Interviewer: The target is a YgjP-like metallopeptidase domain-containing protein from Anaerostipes: MDQALDYEVIYSGRKTLAVTVTADGRVVVRAPERFPKSEIRRFIEDKQDWIRHHMKLSAERKRNQKKIRMTAEERENYKKEAKTVITRLCRIYAEQMGVSCGKITIREQKTRWGSASSRGNLNFNWKLILMPRKVLEYVVVHELAHLKVMNHSPAFYEAVAQYMPDYEQPKTWLSKHGAEYNIHLIS

The starting binder is a nanobody: QVQLQESGGGLVQAGGSLRLSCAASGTIFSFNPMGWYRQAPGKEREFVAAIRVSGTTKYADSVKGRFTISRDNAKNTVYLQMNSLKPEDTAVYYCAVDTTYLIGVLGADYWGQGTQVTVSS

In silico complex, binder last:
Amino acid sequence: MDQALDYEVIYSGRKTLAVTVTADGRVVVRAPERFPKSEIRRFIEDKQDWIRHHMKLSAERKRNQKKIRMTAEERENYKKEAKTVITRLCRIYAEQMGVSCGKITIREQKTRWGSASSRGNLNFNWKLILMPRKVLEYVVVHELAHLKVMNHSPAFYEAVAQYMPDYEQPKTWLSKHGAEYNIHLIS
Amino acid sequence: QVQLQESGGGLVQAGGSLRLSCAASGTIFSFNPMGWYRQAPGKEREFVAAIRVSGTTKYADSVKGRFTISRDNAKNTVYLQMNSLKPEDTAVYYCAVDTTYLIGVLGADYWGQGTQVTVSS
């Protein structure tokens, strides 16, 4: 009736088991060194519904990937737009949040939407300008909050919620739809 | 809620010129691309031109070289200078907040009332 799950096991110096479903639908279990295979199998069986659900989501995302066509010149124009708009948003939110931000850089990374350095320099993916404005604002607030709290603890999300109480909506949207933004350059 | 006010439409002979204006609120103007669309009777509304917050522009192929979009940040106003007008440019022209929110979604979030441009042969 049910097919057995195929999975990879990667052993490391971790203390706990973890399972992920990759963007291409592979199931990867990360386990402590010498962790019993029977316990890994039991873990996978216990998580089977979660794993199969995320495999289905991964397959749907792959089928639904958007192919956004633009010229190299148009991409540069969007990067200029992203720099202008994100810089304005950063200044507004930084003042509200009581932080100082350093250099703001627009990046072409495929999977990371933003980052903050310990020196207060911020990076943002240019593709954010193509997304709903609330998602762009969430990423700005998220990275500015790192200037107060570096990890993703409950205190971090409390800081985000102080300035964006509905942050869960854009966060969920980005997790679900962000990987759909694939740029195909034409001429 | 969002008020976009177009002006400058009218009747003009082929080969003539018109300049359309669209005023918007400062907040809309500061954070959003703005543009122009047009709709001839019995046809779908079509993209004409857009200008981004950064000042970069995009034009429909049918108007390149004849139309120029610009913005005046002090007046929160977008202009469409239309030169070398042809009868096929006859349409209602709409100012719009033209964004790149969802790729593949044609159209804009906010529209003006429209202004008639008629080009006689």

Numbering runs sequentially along each chain, not by an antibody scheme. How does the nanobody sit?

Designer: CDR1 lies against the target's R88, L89, I92 and R133. CDR2 follows a target helix along N77, K80, E81 and V85. All structures and binding changes here are computed, and none is confirmed by measurement. We'll call the best design so far the parent.

Interviewer: In CDR1, F31 rests against the target's R88, L89 and I92, and its backbone hydrogen-bonds to R133. Is F31->A predicted to bind the target more tightly than the parent?

Designer: No, predicted binding is far weaker, and the parent stays. No reliable pose emerges. Alanine is probably too small to cover that largely hydrophobic patch.

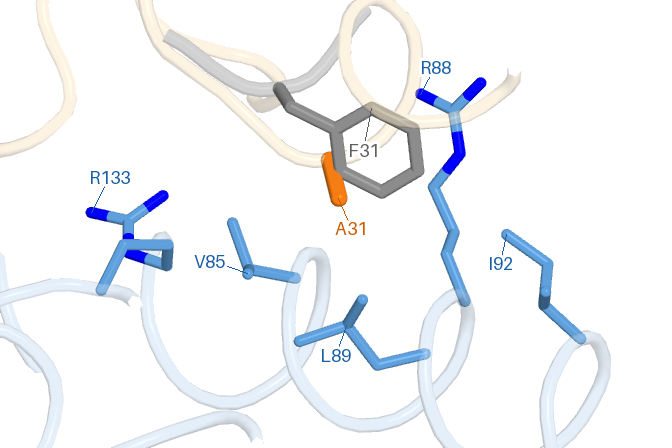
F31->A near the target's R88, L89, I92 and R133, with old side chains gray, new ones orange and target residues blue. Dashes in these pictures mark polar contacts in a single prediction; the discussion ignores those that don't recur across predictions.

Interviewer: F31->I/Y101->A changes the same phenylalanine and a CDR3 tyrosine that only grazes the target's L130 and R133. Is it a stronger binder in the predictions?

Designer: Yes, stronger, and it becomes the parent. I31 keeps the L89 contact and the bond to R133. A101 settles against the target's Y78 and I129, hydrogen-bonding to both through its backbone. The binder's T99 gains a backbone bond to R133, and its L102 meets L130. Removing the tyrosine may let CDR3 move closer, though the mutations' effects can't be separated.

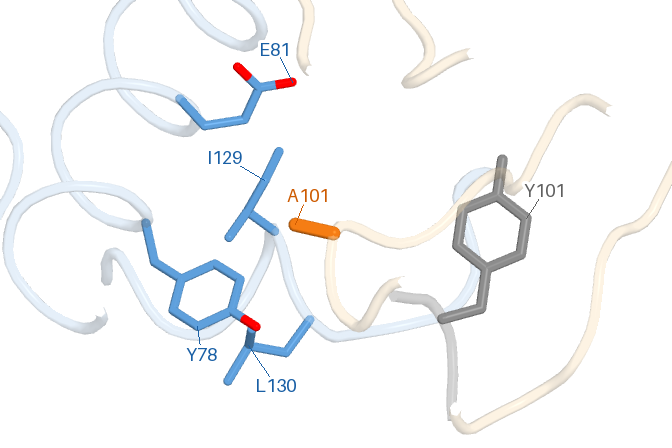
Y101->A near the target's Y78, I129 and L130, with the old binder laid onto the new pose.

Interviewer: R52, in CDR2, leans against the target's E81. Is R52->F likely to strengthen binding?

Designer: Yes, likely, so we carry it forward. F52 also lies against E81, and the binder's I31 now touches R133. The arginine makes no salt bridge there, so a ring may simply cover the glutamate's carbon stem better.

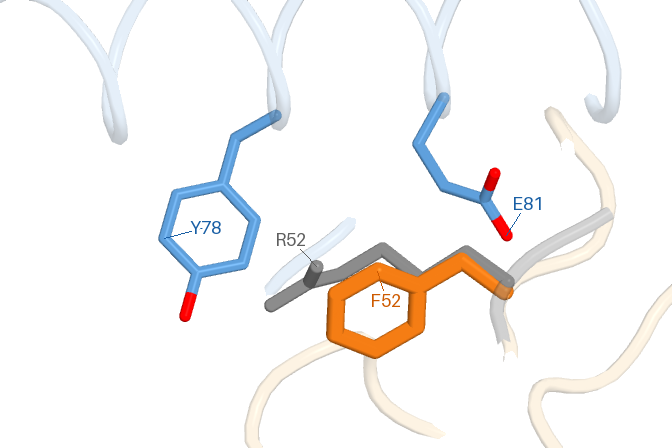
R52->F beside the target's Y78 and E81.

Interviewer: CDR1's S30 hydrogen-bonds to the target's R88 through its backbone. Should S30->L bind more tightly than the parent?

Designer: No, predicted binding is essentially unchanged, and we keep serine. Leucine makes the same backbone bond and adds nothing, so the side chain seems to matter little.

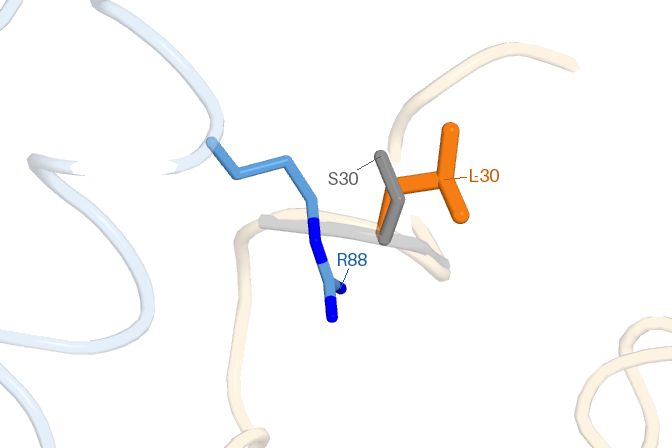
S30->L beside the target's R88.

Interviewer: L102, in CDR3, touches the target's I68 and L130. Is L102->M expected to be a stronger binder?

Designer: No, it's predicted to bind about as well, so leucine stays. Methionine keeps L130 and trades I68 for Y78, while the binder's A101 loses its backbone bond to I129. A flexible hydrophobic chain appears to be an even exchange.

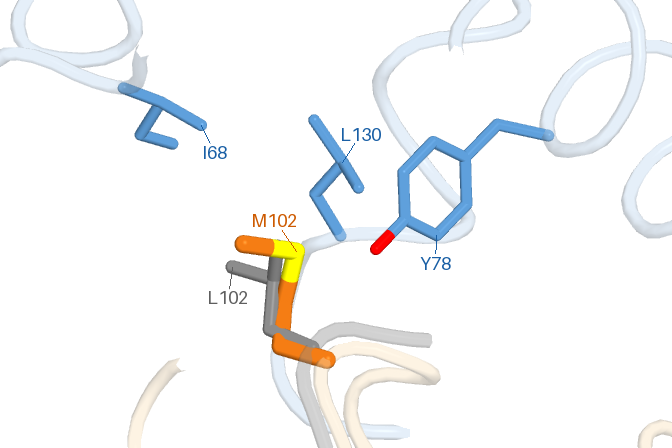
L102->M among the target's I68, Y78 and L130.

Interviewer: In CDR2, F52 contacts the target's E81 and T56 contacts N77. Is F52->I/T56->I likely to strengthen binding?

Designer: No, it probably weakens it greatly, and we drop both. Each isoleucine keeps its predecessor's partner, but the binder's T99 loses a backbone bond to R133. Removing threonine's hydroxyl beside a polar asparagine could be costly, though the contacts don't explain so large a fall.

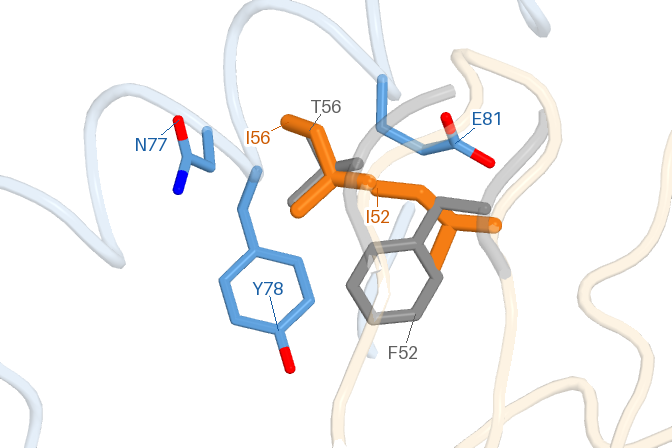
F52->I/T56->I near the target's N77, Y78 and E81.

Interviewer: With F52->M, methionine replaces that ring against E81. Is it modelled to bind more tightly than the parent?

Designer: No, the prediction is essentially unchanged, and phenylalanine stays. M52 reaches the target's Y78 as well as E81, while the binder's T100 loses touch with L130. This position apparently doesn't require an aromatic ring.

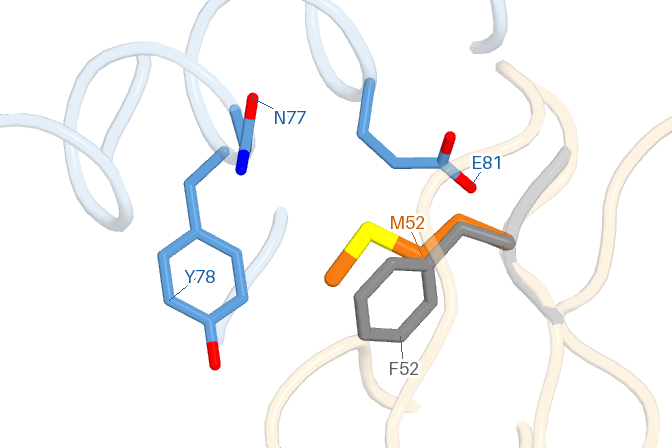
F52->M near the target's N77, Y78 and E81.

Interviewer: CDR1's N32 hydrogen-bonds to the target's R133. CDR2's S54 sits against E81, bonding through both backbone and hydroxyl. Is N32->D/S54->T a stronger binder by prediction?

Designer: No, it's predicted to be weaker, and neither mutation is kept. D32 forms a salt bridge with R133, and T54 preserves the E81 bonds. But the pose shifts, and the binder's I31 gains contact with R88 while losing its backbone bond to R133. The salt bridge may not repay that rearrangement.

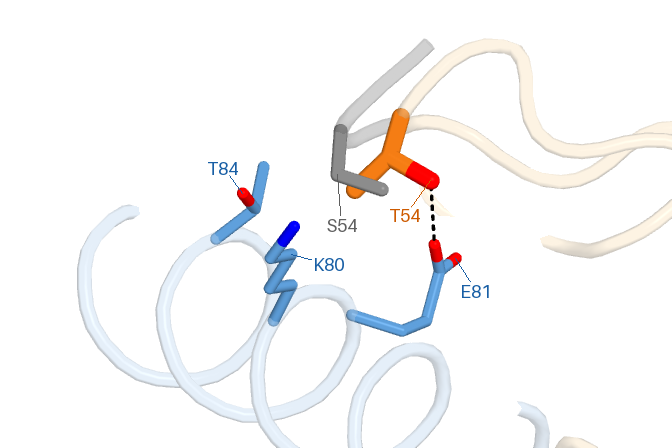
S54->T beside the target's K80, E81 and T84.

Interviewer: F52->I/T99->K replaces the ring against the target's E81 and a CDR3 threonine whose backbone bonds to R133. Is that likely to strengthen binding?

Designer: No, it's probably neutral, so the parent stands. I52 still meets E81, and K99 keeps the backbone-to-backbone bond with R133, though the other bond goes. The binder's I31 and T56 lose side-chain contact with R133 and N77, respectively. Isoleucine seems tolerable at 52, which casts suspicion on T56->I in the earlier pair without proving it.

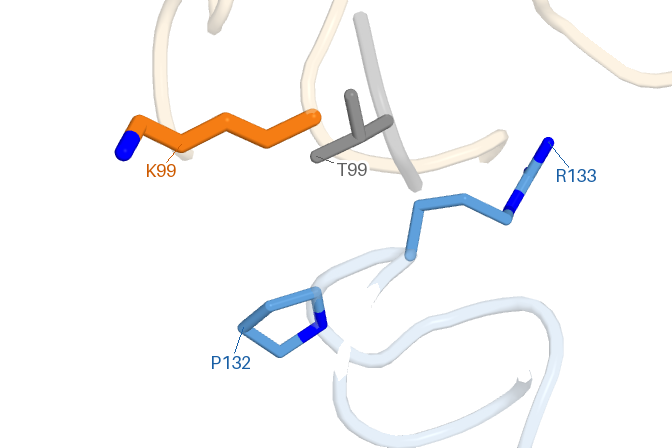
T99->K near the target's P132 and R133.

Interviewer: D98, in CDR3, only brushes the target's R133. Is D98->T predicted to bind more tightly than the parent?

Designer: Yes, the prediction is tighter binding, and this becomes the parent. Yet T98 has no lasting target contact, and the binder's T99 loses one of its bonds to R133. The contacts don't explain the gain. Removing the charge might help the loop adopt its bound shape.

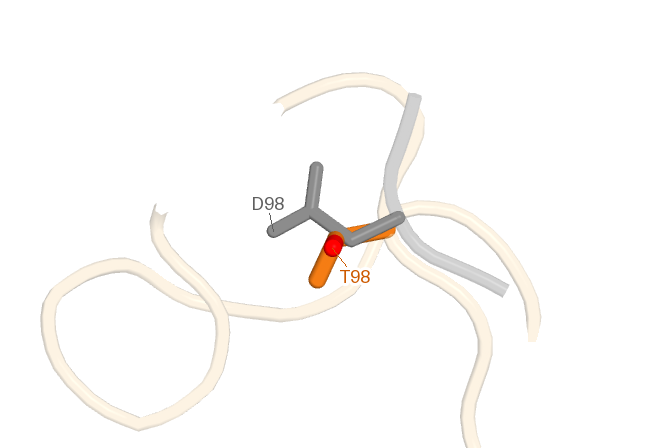
D98->T, with no target residue close enough to be drawn.

Interviewer: The binder's S54 now touches the target's K80 and E81, still hydrogen-bonding to E81. Is S54->T alone expected to be a stronger binder?

Designer: No, it should bind about as well, and serine stays. Threonine retains the hydroxyl and the same contacts, though the binder's T100 slips off P132. That points to N32->D as the earlier liability, although the parent has since changed.

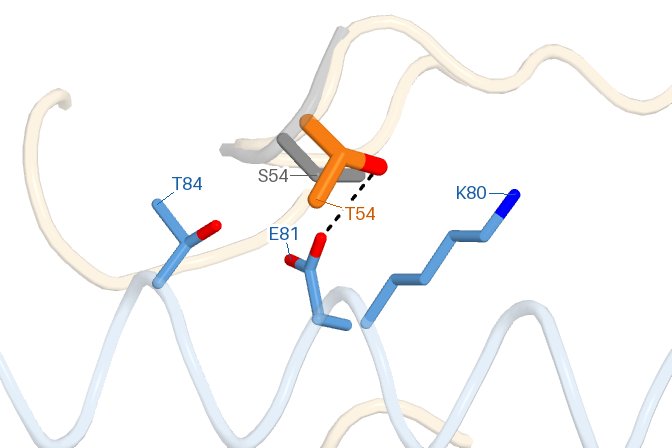
S54->T near the target's K80, E81 and T84.

Interviewer: In CDR3, T99 bonds backbone to backbone with the target's R133, and L102 touches L130. Is T99->Y/L102->F likely to strengthen binding?

Designer: No, it probably weakens it sharply, so both are discarded. Y99 lies against R133 without the bond, and F102 leaves L130 for Y78. The binder's T100 loses L130, and its A101 loses I129 altogether. One or both rings may pry the loop away.

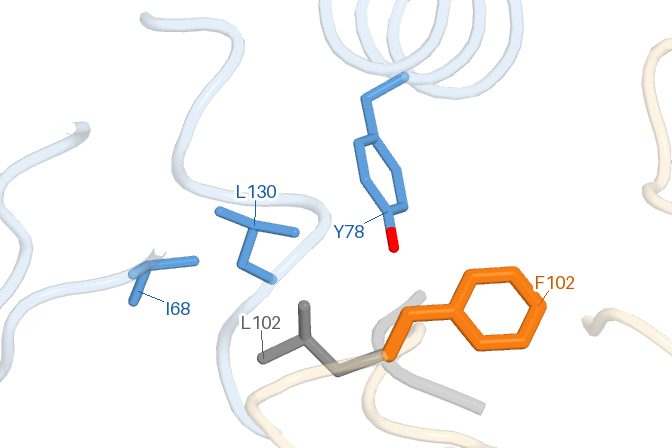
L102->F among the target's I68, Y78 and L130.

Interviewer: S54->L replaces the serine bonded to the target's E81 and touching K80. Should it bind more tightly than the parent?

Designer: No, predicted binding is much weaker, and the parent stays. Leucine adds contact with the target's T84 but has no hydroxyl for E81. The pose shifts: the binder's I103 and D109 find new contacts, while its T56 leaves N77 and T99 loses its bond to R133. Since serine and threonine both work, a small hydroxyl side chain probably helps hold the pose.

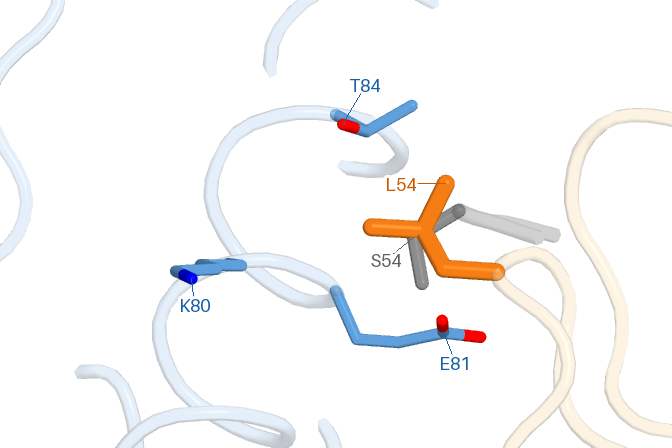
S54->L near the target's K80, E81 and T84.

Interviewer: CDR3's T100 nestles against the target's L130, M131 and P132. Is T100->D a stronger binder as modelled?

Designer: No, it's predicted to be far weaker, so it's dropped. Aspartate hardly reaches L130, and the binder's A101 trades its backbone bond to I129 for one to Y78. This nonpolar stretch probably can't compensate for stripping water from a charge.

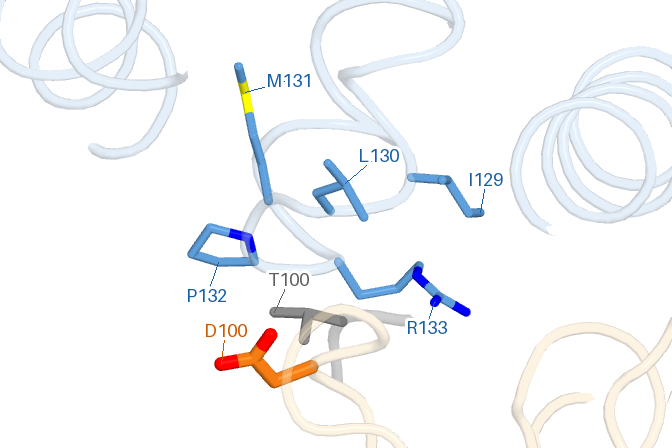
T100->D beside the target's I129 through R133.

Interviewer: Is T100->N, against those same three target residues, likely to strengthen binding?

Designer: No, it's probably neutral, and threonine stays. Asparagine keeps L130 and M131, losing only P132. It's about the size of aspartate, which suggests that charge is the problem there.

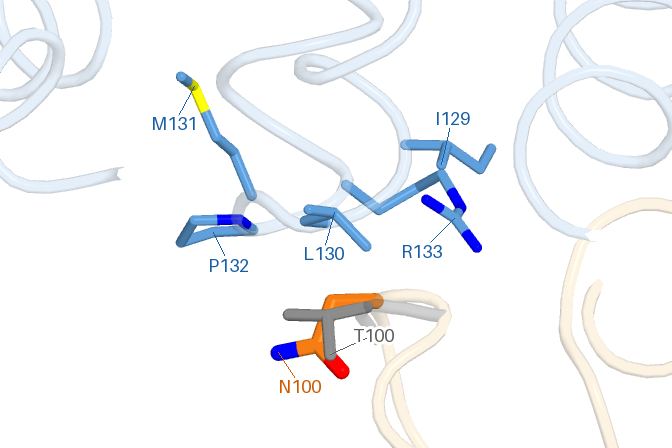
T100->N beside the target's I129 through R133.

Interviewer: V53->Q/T100->I changes that threonine and a CDR2 valine that touches the target's E81, T84 and V85, with a backbone bond to E81. Is it predicted to bind more tightly than the parent?

Designer: No, computed binding is far weaker, and we keep neither. Q53 loses T84 but gains a hydrogen bond to R88. I100 moves toward the target's Y78 and I129, keeping L130, and the binder's L102 reaches Y181. Meanwhile, the binder's T99 and A101 lose their backbone bonds to R133 and I129. Those losses may outweigh the gains, but neither mutation can be singled out.

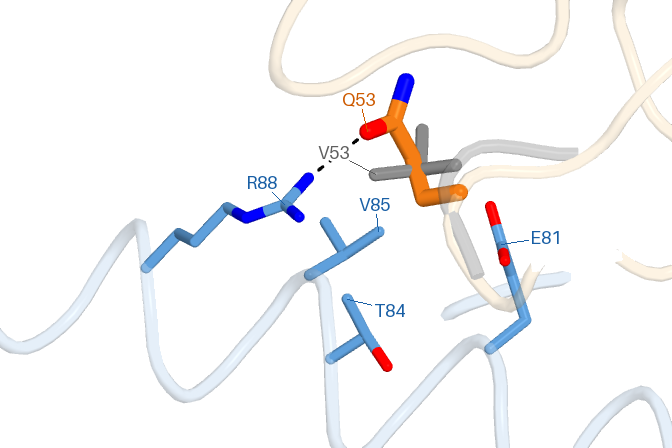
V53->Q near the target's E81, T84, V85 and R88.

Interviewer: CDR1's I31 contacts the target's V85, L89 and R133, with a backbone bond to R133. Is I31->L expected to be a stronger binder?

Designer: No, it's predicted to bind about as well, so isoleucine stays. Leucine retains just L89 and the bond. The binder's T99 swaps one R133 bond for another, and T100 leaves P132. Enough hydrophobic bulk at L89 seems to matter more than exact shape.

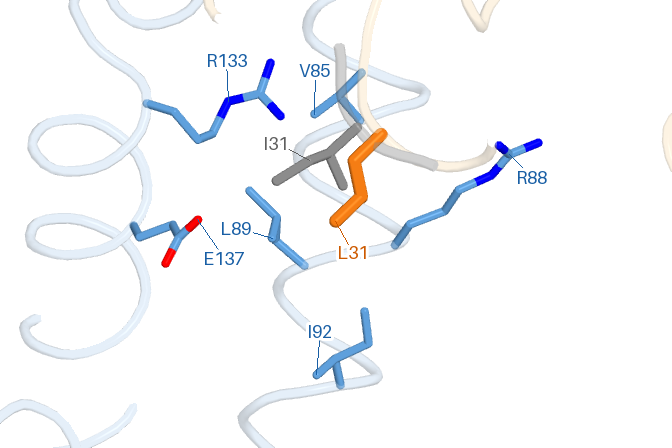
I31->L near the target's V85, L89 and R133.

Interviewer: In CDR3, A101 touches the target's Y78 and I129 and bonds to the I129 backbone, while V105 only skims Y78. Is A101->D/V105->Q likely to strengthen binding?

Designer: No, it probably weakens it severely, and the parent stands. D101 merely grazes L130, and Q105 has no stable contact. The binder's T99 loses its bond to R133, I31 loses side-chain contact there, and T100 leaves L130. A charge in alanine's snug, nonpolar spot is a plausible cause, though the mutations aren't separated.

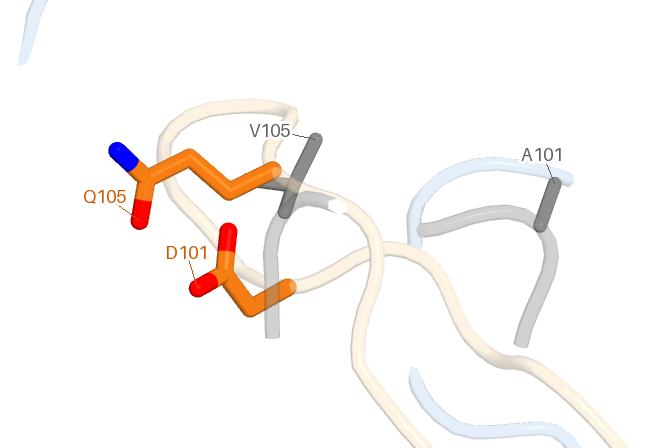
A101->D/V105->Q, with the old binder laid onto the new pose and no target residue close enough to be drawn.

Interviewer: Which design is best overall?

Designer: F31->I/R52->F/D98->T/Y101->A, which has a confidently modelled interface and is predicted to bind far better than the start. Its sequence is: QVQLQESGGGLVQAGGSLRLSCAASGTIFSINPMGWYRQAPGKEREFVAAIFVSGTTKYADSVKGRFTISRDNAKNTVYLQMNSLKPEDTAVYYCAVTTTALIGVLGADYWGQGTQVTVSS

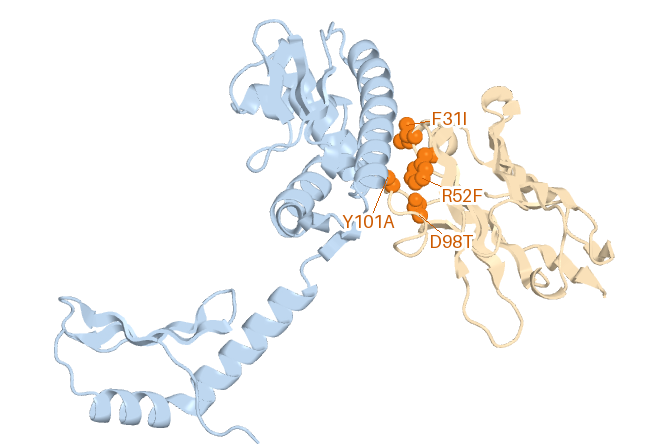
The final complex, with the target pale blue, the binder pale orange and side chains that differ from the start as orange spheres.

Interviewer: What does this target want from a binder?

Designer: In CDR1, the predictions favor a substantial hydrophobic residue at 31 against the target's L89, with asparagine at 32 bonding to R133. In CDR2, they favor phenylalanine or methionine at 52 and serine or threonine at 54, both meeting the target's E81. V53 and T56 are best retained, though each is changed only in a pair.

In CDR3, they favor threonine over aspartate at 98, a small uncharged polar residue at 100, alanine at 101, and leucine or methionine at 102. That appears to let the backbone at 99 and 101 bond to the target's R133 and I129.

They argue against alanine at 31, leucine at 54 and negative charge at 100, and less certainly against aspartate at 32 or 101 and paired aromatic rings at 99 and 102. New contacts seem to be worth little when they displace the loops from their backbone bonds.